The target was a peptidase C39 domain-containing protein from Bacteroidales, possibly a single domain of it: MEEEVKQYLHIRYQWKGQPIIDADYLLDLYFRANYYPTDKLIDFLCYFYGYKITFPQSDVDFQVEKVLKDYPYKYLHPVLTKKLSVTSIVPFAEIYTGHMVLVSDENENIYGVYDDEILLYGRNYNKLMNLLYRNEDKGKLSY

Its site was a patch of helix and loop where exposed aromatic side chains lay among aspartates. The starting design was a 67-residue helical minibinder: MLDLSAFDEDNFDFDALFEEIRKFSPEWADLYEEGIEEAAEAGDVEEMRRRFRAYARLLRRLAAKHQ

Structure prediction before any mutation:
Amino acid sequence: MEEEVKQYLHIRYQWKGQPIIDADYLLDLYFRANYYPTDKLIDFLCYFYGYKITFPQSDVDFQVEKVLKDYPYKYLHPVLTKKLSVTSIVPFAEIYTGHMVLVSDENENIYGVYDDEILLYGRNYNKLMNLLYRNEDKGKLSY
Amino acid sequence: MLDLSAFDEDNFDFDALFEEIRKFSPEWADLYEEGIEEAAEAGDVEEMRRRFRAYARLLRRLAAKHQ
Repeated sequence: MEEEVKQYLHIRYQWKGQPIIDADYLLDLYFRANYYPTDKLIDFLCYFYGYKITFPQSDVDFQVEKVLKDYPYKYLHPVLTKKLSVTSIVPFAEIYTGHMVLVSDENENIYGVYDDEILLYGRNYNKLMNLLYRNEDKGKLSY
Repeated sequence: MLDLSAFDEDNFDFDALFEEIRKFSPEWADLYEEGIEEAAEAGDVEEMRRRFRAYARLLRRLAAKHQ
């Protein structure tokens, strides 16, 4: 994650640059929702859990409990795993004031899902924060 | 306490896993055991293994936290 993004988070949100919740708590939240996230996703979320961030050109909301309530496994996982030809999909954030959900697969690819559109956000959760900060163009997937 | 490396890739001892998790949380052990039974009822062996690996990762984090 770029220093400019870290400074923005520190100054504006008093972001600590360190884990703020136990990984076992996040794992249990996801397991209860029938989602099975990777270790890298969980470690990333430990730094951002509960933050609602407004960047200059975008926003992101890491209220994990709300994300899991908004996107129950039975309505999200079967649809997206089939569309993307992957074995696992885990939602972890909302952007554009809740209009798009961020999800990750078993290979830690990151997608934005809005209605019938899927955007590719990349594979690196720390680079995701750089992308959101600058609101860079994303690849659109055909499905 | 069992060697936690025994819960890796090809050693799926479900009873041992839940016995260790129960030492930290009887509630979590019961819940995750139900998760394995659910996959087993569906006949989905690969899902059982995937869940086992996930619960083992949680156990390793619990053990490290209590060091």

Binder helices 2 and 3 covered target Leu27, Phe31 and Tyr36, while basic residues on helix 3 met target Asp22, Asp24, Asp39 and Asp43. All structures and binding effects were computed, and none was measured. Each variant was compared with the best design so far, called the reference.

## Variant 1

In p.Leu31Phe+p.Tyr55Phe+p.Leu58Phe, three binder residues became phenylalanine. Leu31 (helix 2) had rested on target Arg32; on helix 3, Tyr55 had contacted target Phe31 and Tyr36, and Leu58 target Leu27 and Phe31. According to the model, the set likely diminished binding. No reliable pose emerged, and no single mutation could be blamed.

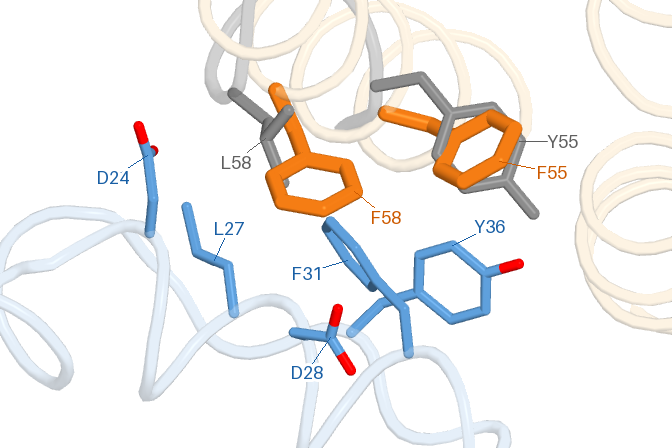
Binder p.Leu58Phe and p.Tyr55Phe, old side chains gray and new ones orange, with target residues including Leu27, Phe31 and Tyr36 in blue. These views use one predicted model apiece and draw its polar contacts as dashes; some don't hold up in repeat predictions, and the text doesn't count them.

## Variant 2

Mutation p.Arg50Ser shortened a helix 3 residue that lay against target Tyr36. Following it, the binder was predicted to bind less tightly. Its placement was too uncertain for contacts to explain why.

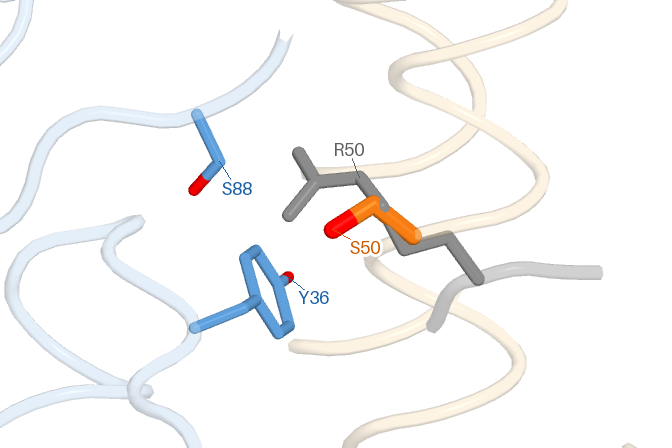
Binder p.Arg50Ser with target Tyr36 and Ser88.

## Variant 3

Mutation p.Phe18Tyr added a hydroxyl on helix 1, at a position without lasting target contact. In this variant, the modelled interaction was strengthened, and it became the reference. Tyr18 also stayed off the interface. Binder Arg50 gained a hydrogen bond to target Ser88, while binder Glu27, Arg51 and Tyr55 lost polar contacts. These shifts did not explain the gain, which may have been indirect.

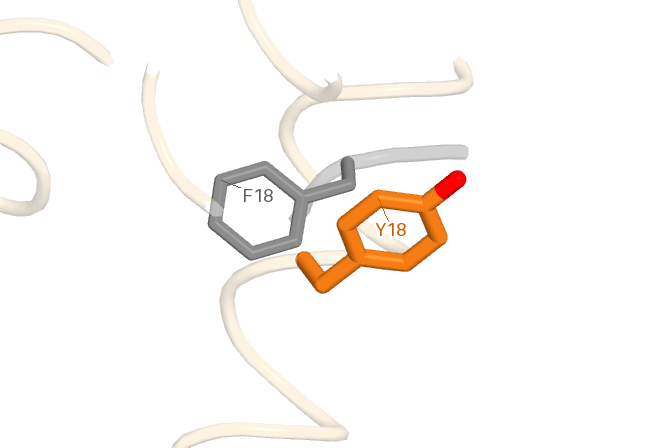
Binder p.Phe18Tyr, with no target residue near enough to draw.

## Variant 4

Alone, p.Leu31Phe put a ring where leucine had leaned on target Arg32. Its effect was to lower predicted affinity sharply. The complex could not be modelled with confidence; the ring may have been too bulky for this spot.

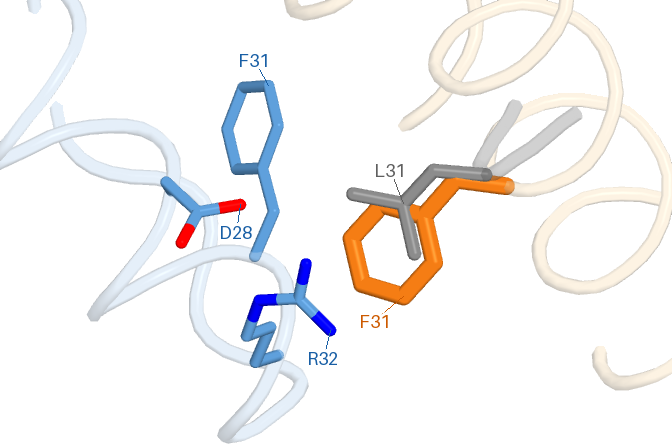
Binder p.Leu31Phe with target Asp28, Phe31 and Arg32.

## Variant 5

Mutation p.Glu38Met replaced a helix 2 carboxylate that grazed target Asn34. By the model's account, it likely had little effect on binding, and it was not kept. Methionine settled against target Asn34 and several contacts shifted elsewhere, but covering this polar loop residue apparently offered little.

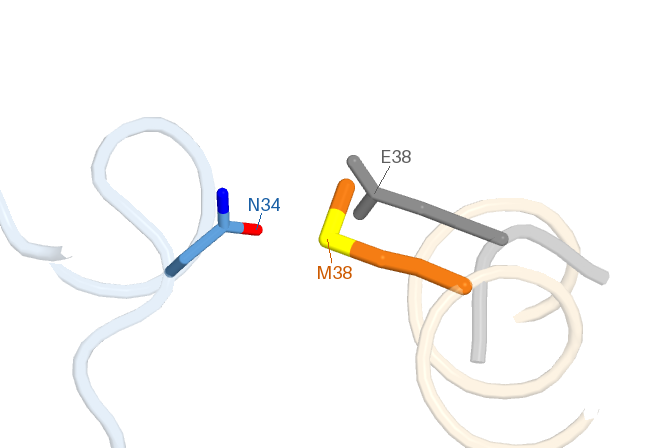
Binder p.Glu38Met with target Asn34.

## Variant 6

The pair p.Arg57Ser+p.Leu62Lys altered helix 3, where Arg57 had hydrogen-bonded to the backbone of target Pro37 and Leu62 had brushed target Asp24. Afterward, the binder was expected to hold the target less tightly. Yet Ser57 hydrogen-bonded to target Asp39, and Lys62 formed a salt bridge with target Asp24. Exposed polar pairs compete with water, so these may not have repaid what was lost.

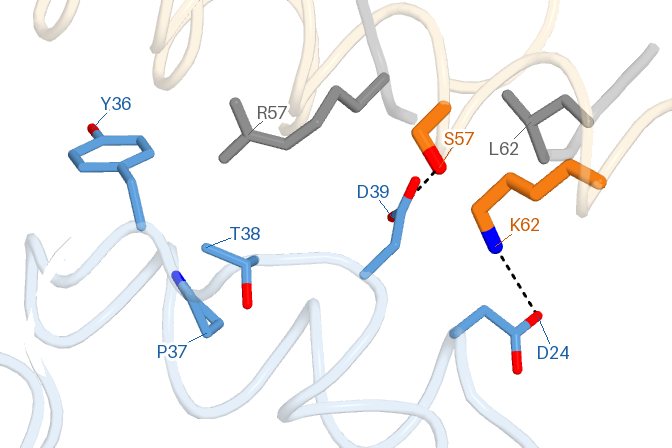
Binder p.Arg57Ser+p.Leu62Lys with target Asp24, Pro37 and Asp39.

## Variant 7

Next came p.Leu2Ile+p.Trp28Arg+p.Arg50Gln. Binder Leu2, in a loop, had no persistent partner; Trp28 (helix 2) had covered target Asp24, Leu27, Asp28 and Phe31; Arg50 had engaged target Tyr36 and Ser88. In this variant, the computed interaction was greatly weakened, with no dependable pose. Losing the broad indole surface was a plausible cause, though it was not isolated.

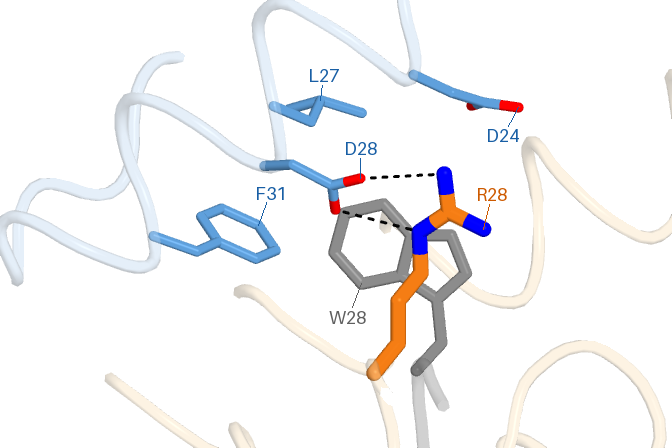
Binder p.Trp28Arg with target Asp24, Leu27, Asp28 and Phe31.

## Variant 8

The set p.Trp28Leu+p.Ala54Val+p.Leu58Tyr changed three binder residues touching target Phe31; Ala54, on helix 3, also met target Tyr36. Together they lowered predicted affinity steeply. The model found no convincing arrangement, perhaps because shrinking one side chain and enlarging two spoiled the fit around target Phe31.

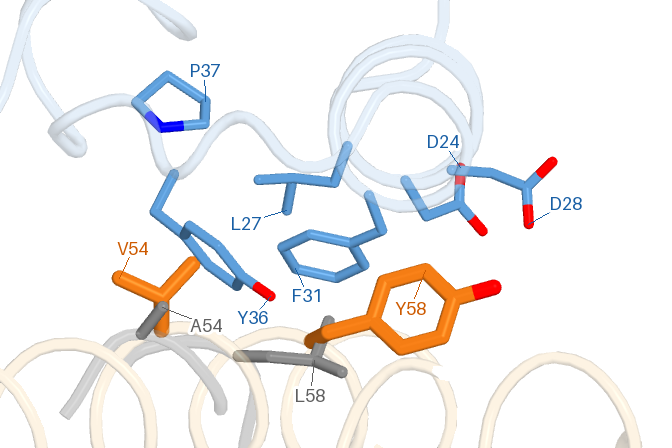
Binder p.Leu58Tyr and p.Ala54Val with target Leu27, Phe31 and Tyr36.

## Variant 9

Mutation p.Arg50Ala cut back the side chain that reached target Tyr36 and Ser88. The model indicated that binding was likely unchanged, and the reference stood. Ala50 made no stable contact, while binder Leu31 picked up target Phe31. Arginine thus seemed dispensable here, so the earlier serine result may have reflected serine's lower helix propensity or the different reference.

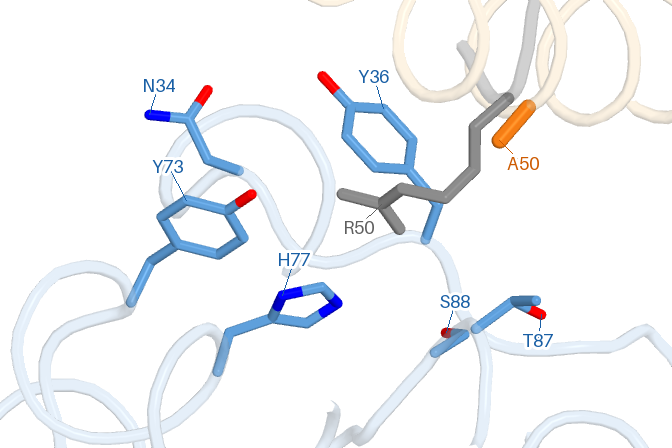
Binder p.Arg50Ala with target Tyr36, Tyr73 and Ser88.

## Variant 10

In p.Arg50Val+p.Tyr55Arg+p.Leu62Tyr, the replaced helix 3 residues had touched target Tyr36 and Ser88, Phe31, and faintly Asp24, respectively. Following these mutations, the binder was predicted to bind far less tightly. No trustworthy pose resulted. A charge replacing the ring beside target Phe31 may have contributed, as may valine's poor fit to helices.

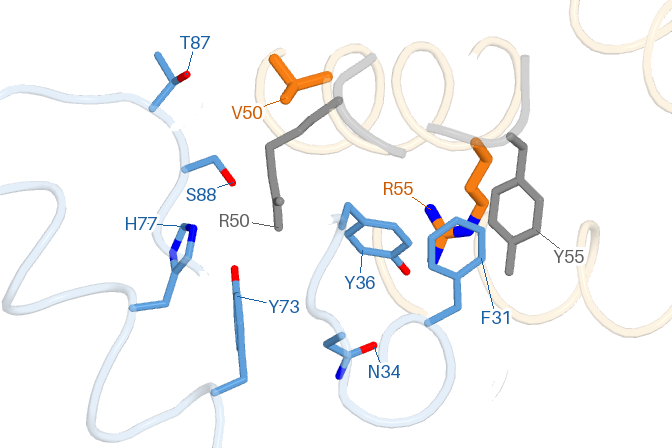
Binder p.Arg50Val and p.Tyr55Arg, overlaid on the earlier design's pose, with target Phe31, Tyr36 and Ser88.

## Variant 11

The set p.Glu38Met+p.Tyr55Arg+p.Arg57Lys replaced binder residues that had skimmed target Asn34, rested on target Phe31 and bonded to the target Pro37 backbone, respectively. Here the modelled interaction was much weakened, and its geometry unresolved. Since p.Glu38Met alone had been neutral, suspicion fell on the other two, especially the recurring p.Tyr55Arg, though neither was tested singly.

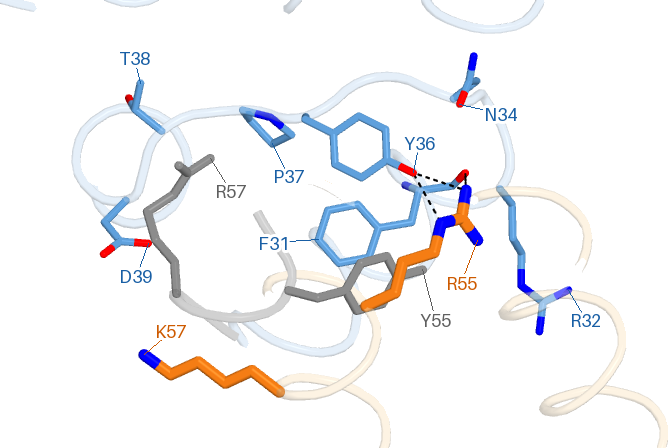
Binder p.Tyr55Arg and p.Arg57Lys with target Phe31, Tyr36, Pro37 and Asp39.

## Variant 12

Mutation p.Leu31Ile exchanged the leucine against target Arg32 for its isomer. What it did was lower computed affinity markedly, leaving the binder without a settled position. Taken with the phenylalanine result, this suggested that leucine's shape mattered beyond its hydrophobicity.

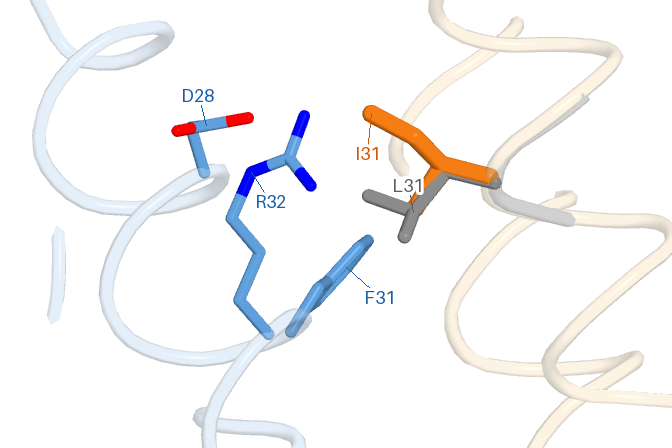
Binder p.Leu31Ile, overlaid on the earlier design's pose, with target Asp28, Phe31 and Arg32.

## Variant 13

The pair p.Glu33Arg+p.Ala54Gly reversed a helix 2 charge that had no regular target partner and removed a methyl lying on target Phe31 and Tyr36. According to the model, it likely enhanced binding greatly, and it became the reference.

Arg33 remained unengaged, and Gly54 only grazed the two rings. Binder Glu47 and Arg51 now reached target Tyr73, and binder Arg50 traded target Ser88 for the target Asn34 backbone; salt bridges to target Asp22 and Asp43 disappeared. Removing the methyl may have let helix 3 reseat, but the two mutations were not separated.

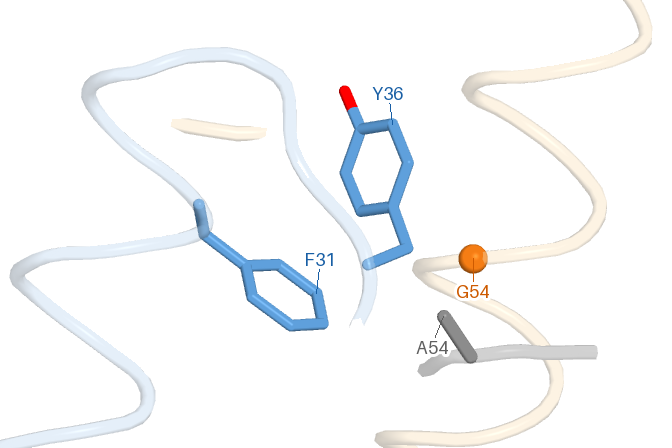
Binder p.Ala54Gly with target Phe31 and Tyr36.

## Variant 14

In p.Trp28Ala+p.Arg51Tyr, binder Trp28 had spanned target Leu27, Asp28 and Phe31, while Arg51 (helix 3) had lain on target Tyr36 and hydrogen-bonded to target Tyr73. After both changes, the binder was expected to bind much less tightly. New contacts could not be assigned. Loss of the indole was again a possible cause, confounded by the second mutation.

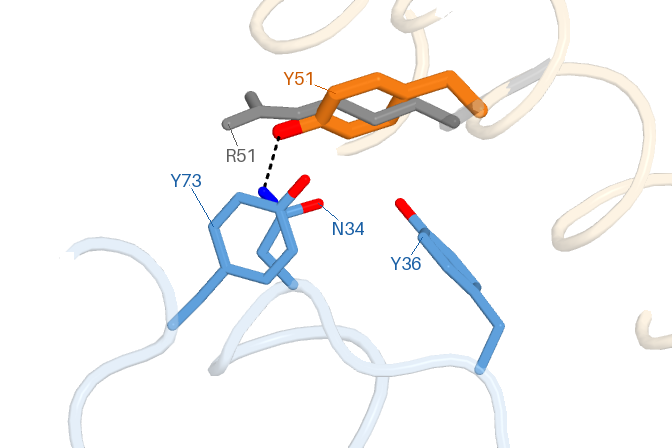
Binder p.Arg51Tyr with target Asn34, Tyr36 and Tyr73.

## Variant 15

The set p.Glu27Tyr+p.Gly35Ala+p.Lys65Arg changed two helix 2 residues without consistent target contacts and a helix 3 lysine paired with target Asp24. In this variant, the predicted interaction was strengthened, and it became the reference.

Tyr27 lay against target Asp28 and hydrogen-bonded to it and target Arg32. Ala35 brushed target Asn34, Arg65 kept the salt bridge, and binder Arg61 regained target Asp43. The tyrosine plausibly widened the interface and alanine may have steadied the helix, but their shares were unknown.

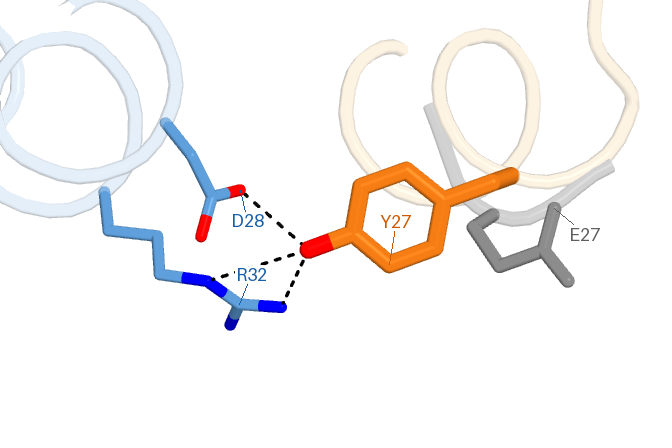
Binder p.Glu27Tyr with target Asp28 and Arg32.

## Variant 16

Mutation p.Arg61Tyr replaced a helix 3 arginine that touched target Leu27 and formed salt bridges with target Asp39 and Asp43. It left predicted affinity about unchanged and was not adopted. Tyr61 stayed on target Leu27 and hydrogen-bonded to target Asp24, which may have offset the lost charge pairs.

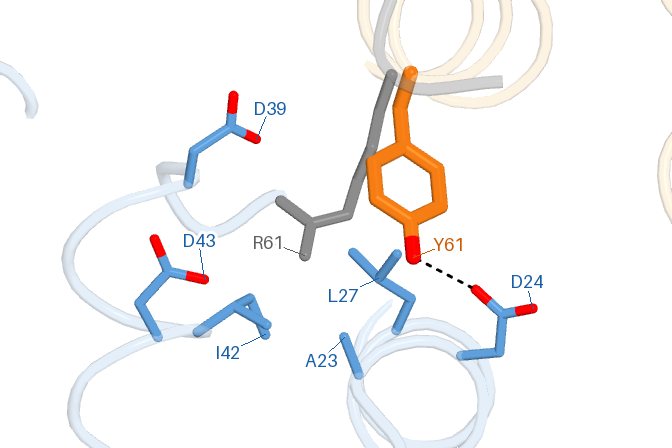
Binder p.Arg61Tyr with target Asp24, Leu27, Asp39 and Asp43.

## The resulting design

Variant 15 was best overall, predicted to bind far better than the start. It carried p.Phe18Tyr+p.Glu27Tyr+p.Glu33Arg+p.Gly35Ala+p.Ala54Gly+p.Lys65Arg, and its interface was modelled with confidence.

Final sequence: MLDLSAFDEDNFDFDALYEEIRKFSPYWADLYREAIEEAAEAGDVEEMRRRFRGYARLLRRLAARHQ

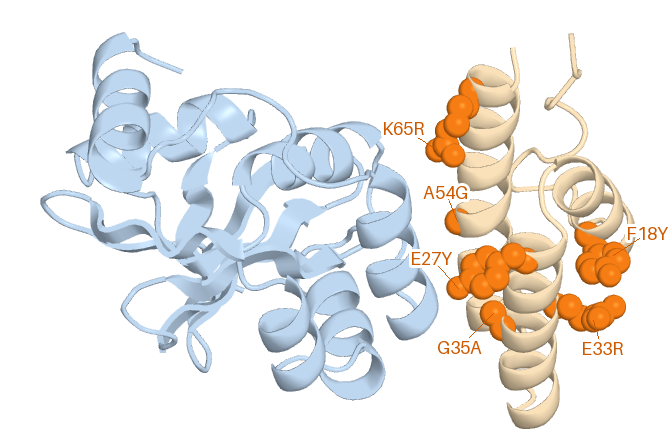
The final complex, target pale blue and binder pale orange, with side chains that differ from the start as orange spheres.

## What the predictions favored

The predictions favored a hydrophobic center, with binder Trp28, Tyr55 and Leu58 around target Phe31, and leucine specifically at binder position 31 against target Arg32. Glycine at binder position 54 and tyrosine at 27 belonged to improved combinations, while tyrosine at 18 helped alone from outside the interface.

At the rim, the favored binder met target Asp24, Asp39 and Asp43 with Arg61 and Arg65. Its Arg50, Arg51 and Arg57 engaged the target loop around Asn34 and Tyr36, and its Glu47 reached target Tyr73. The rim allowed some latitude, since alanine at binder position 50 and tyrosine at 61 were tolerated.

The predictions argued against phenylalanine or isoleucine at binder position 31, serine at 50, and p.Arg57Ser+p.Leu62Lys. Every variant that replaced Trp28, Tyr55 or Leu58 also fared worse, although always alongside other mutations.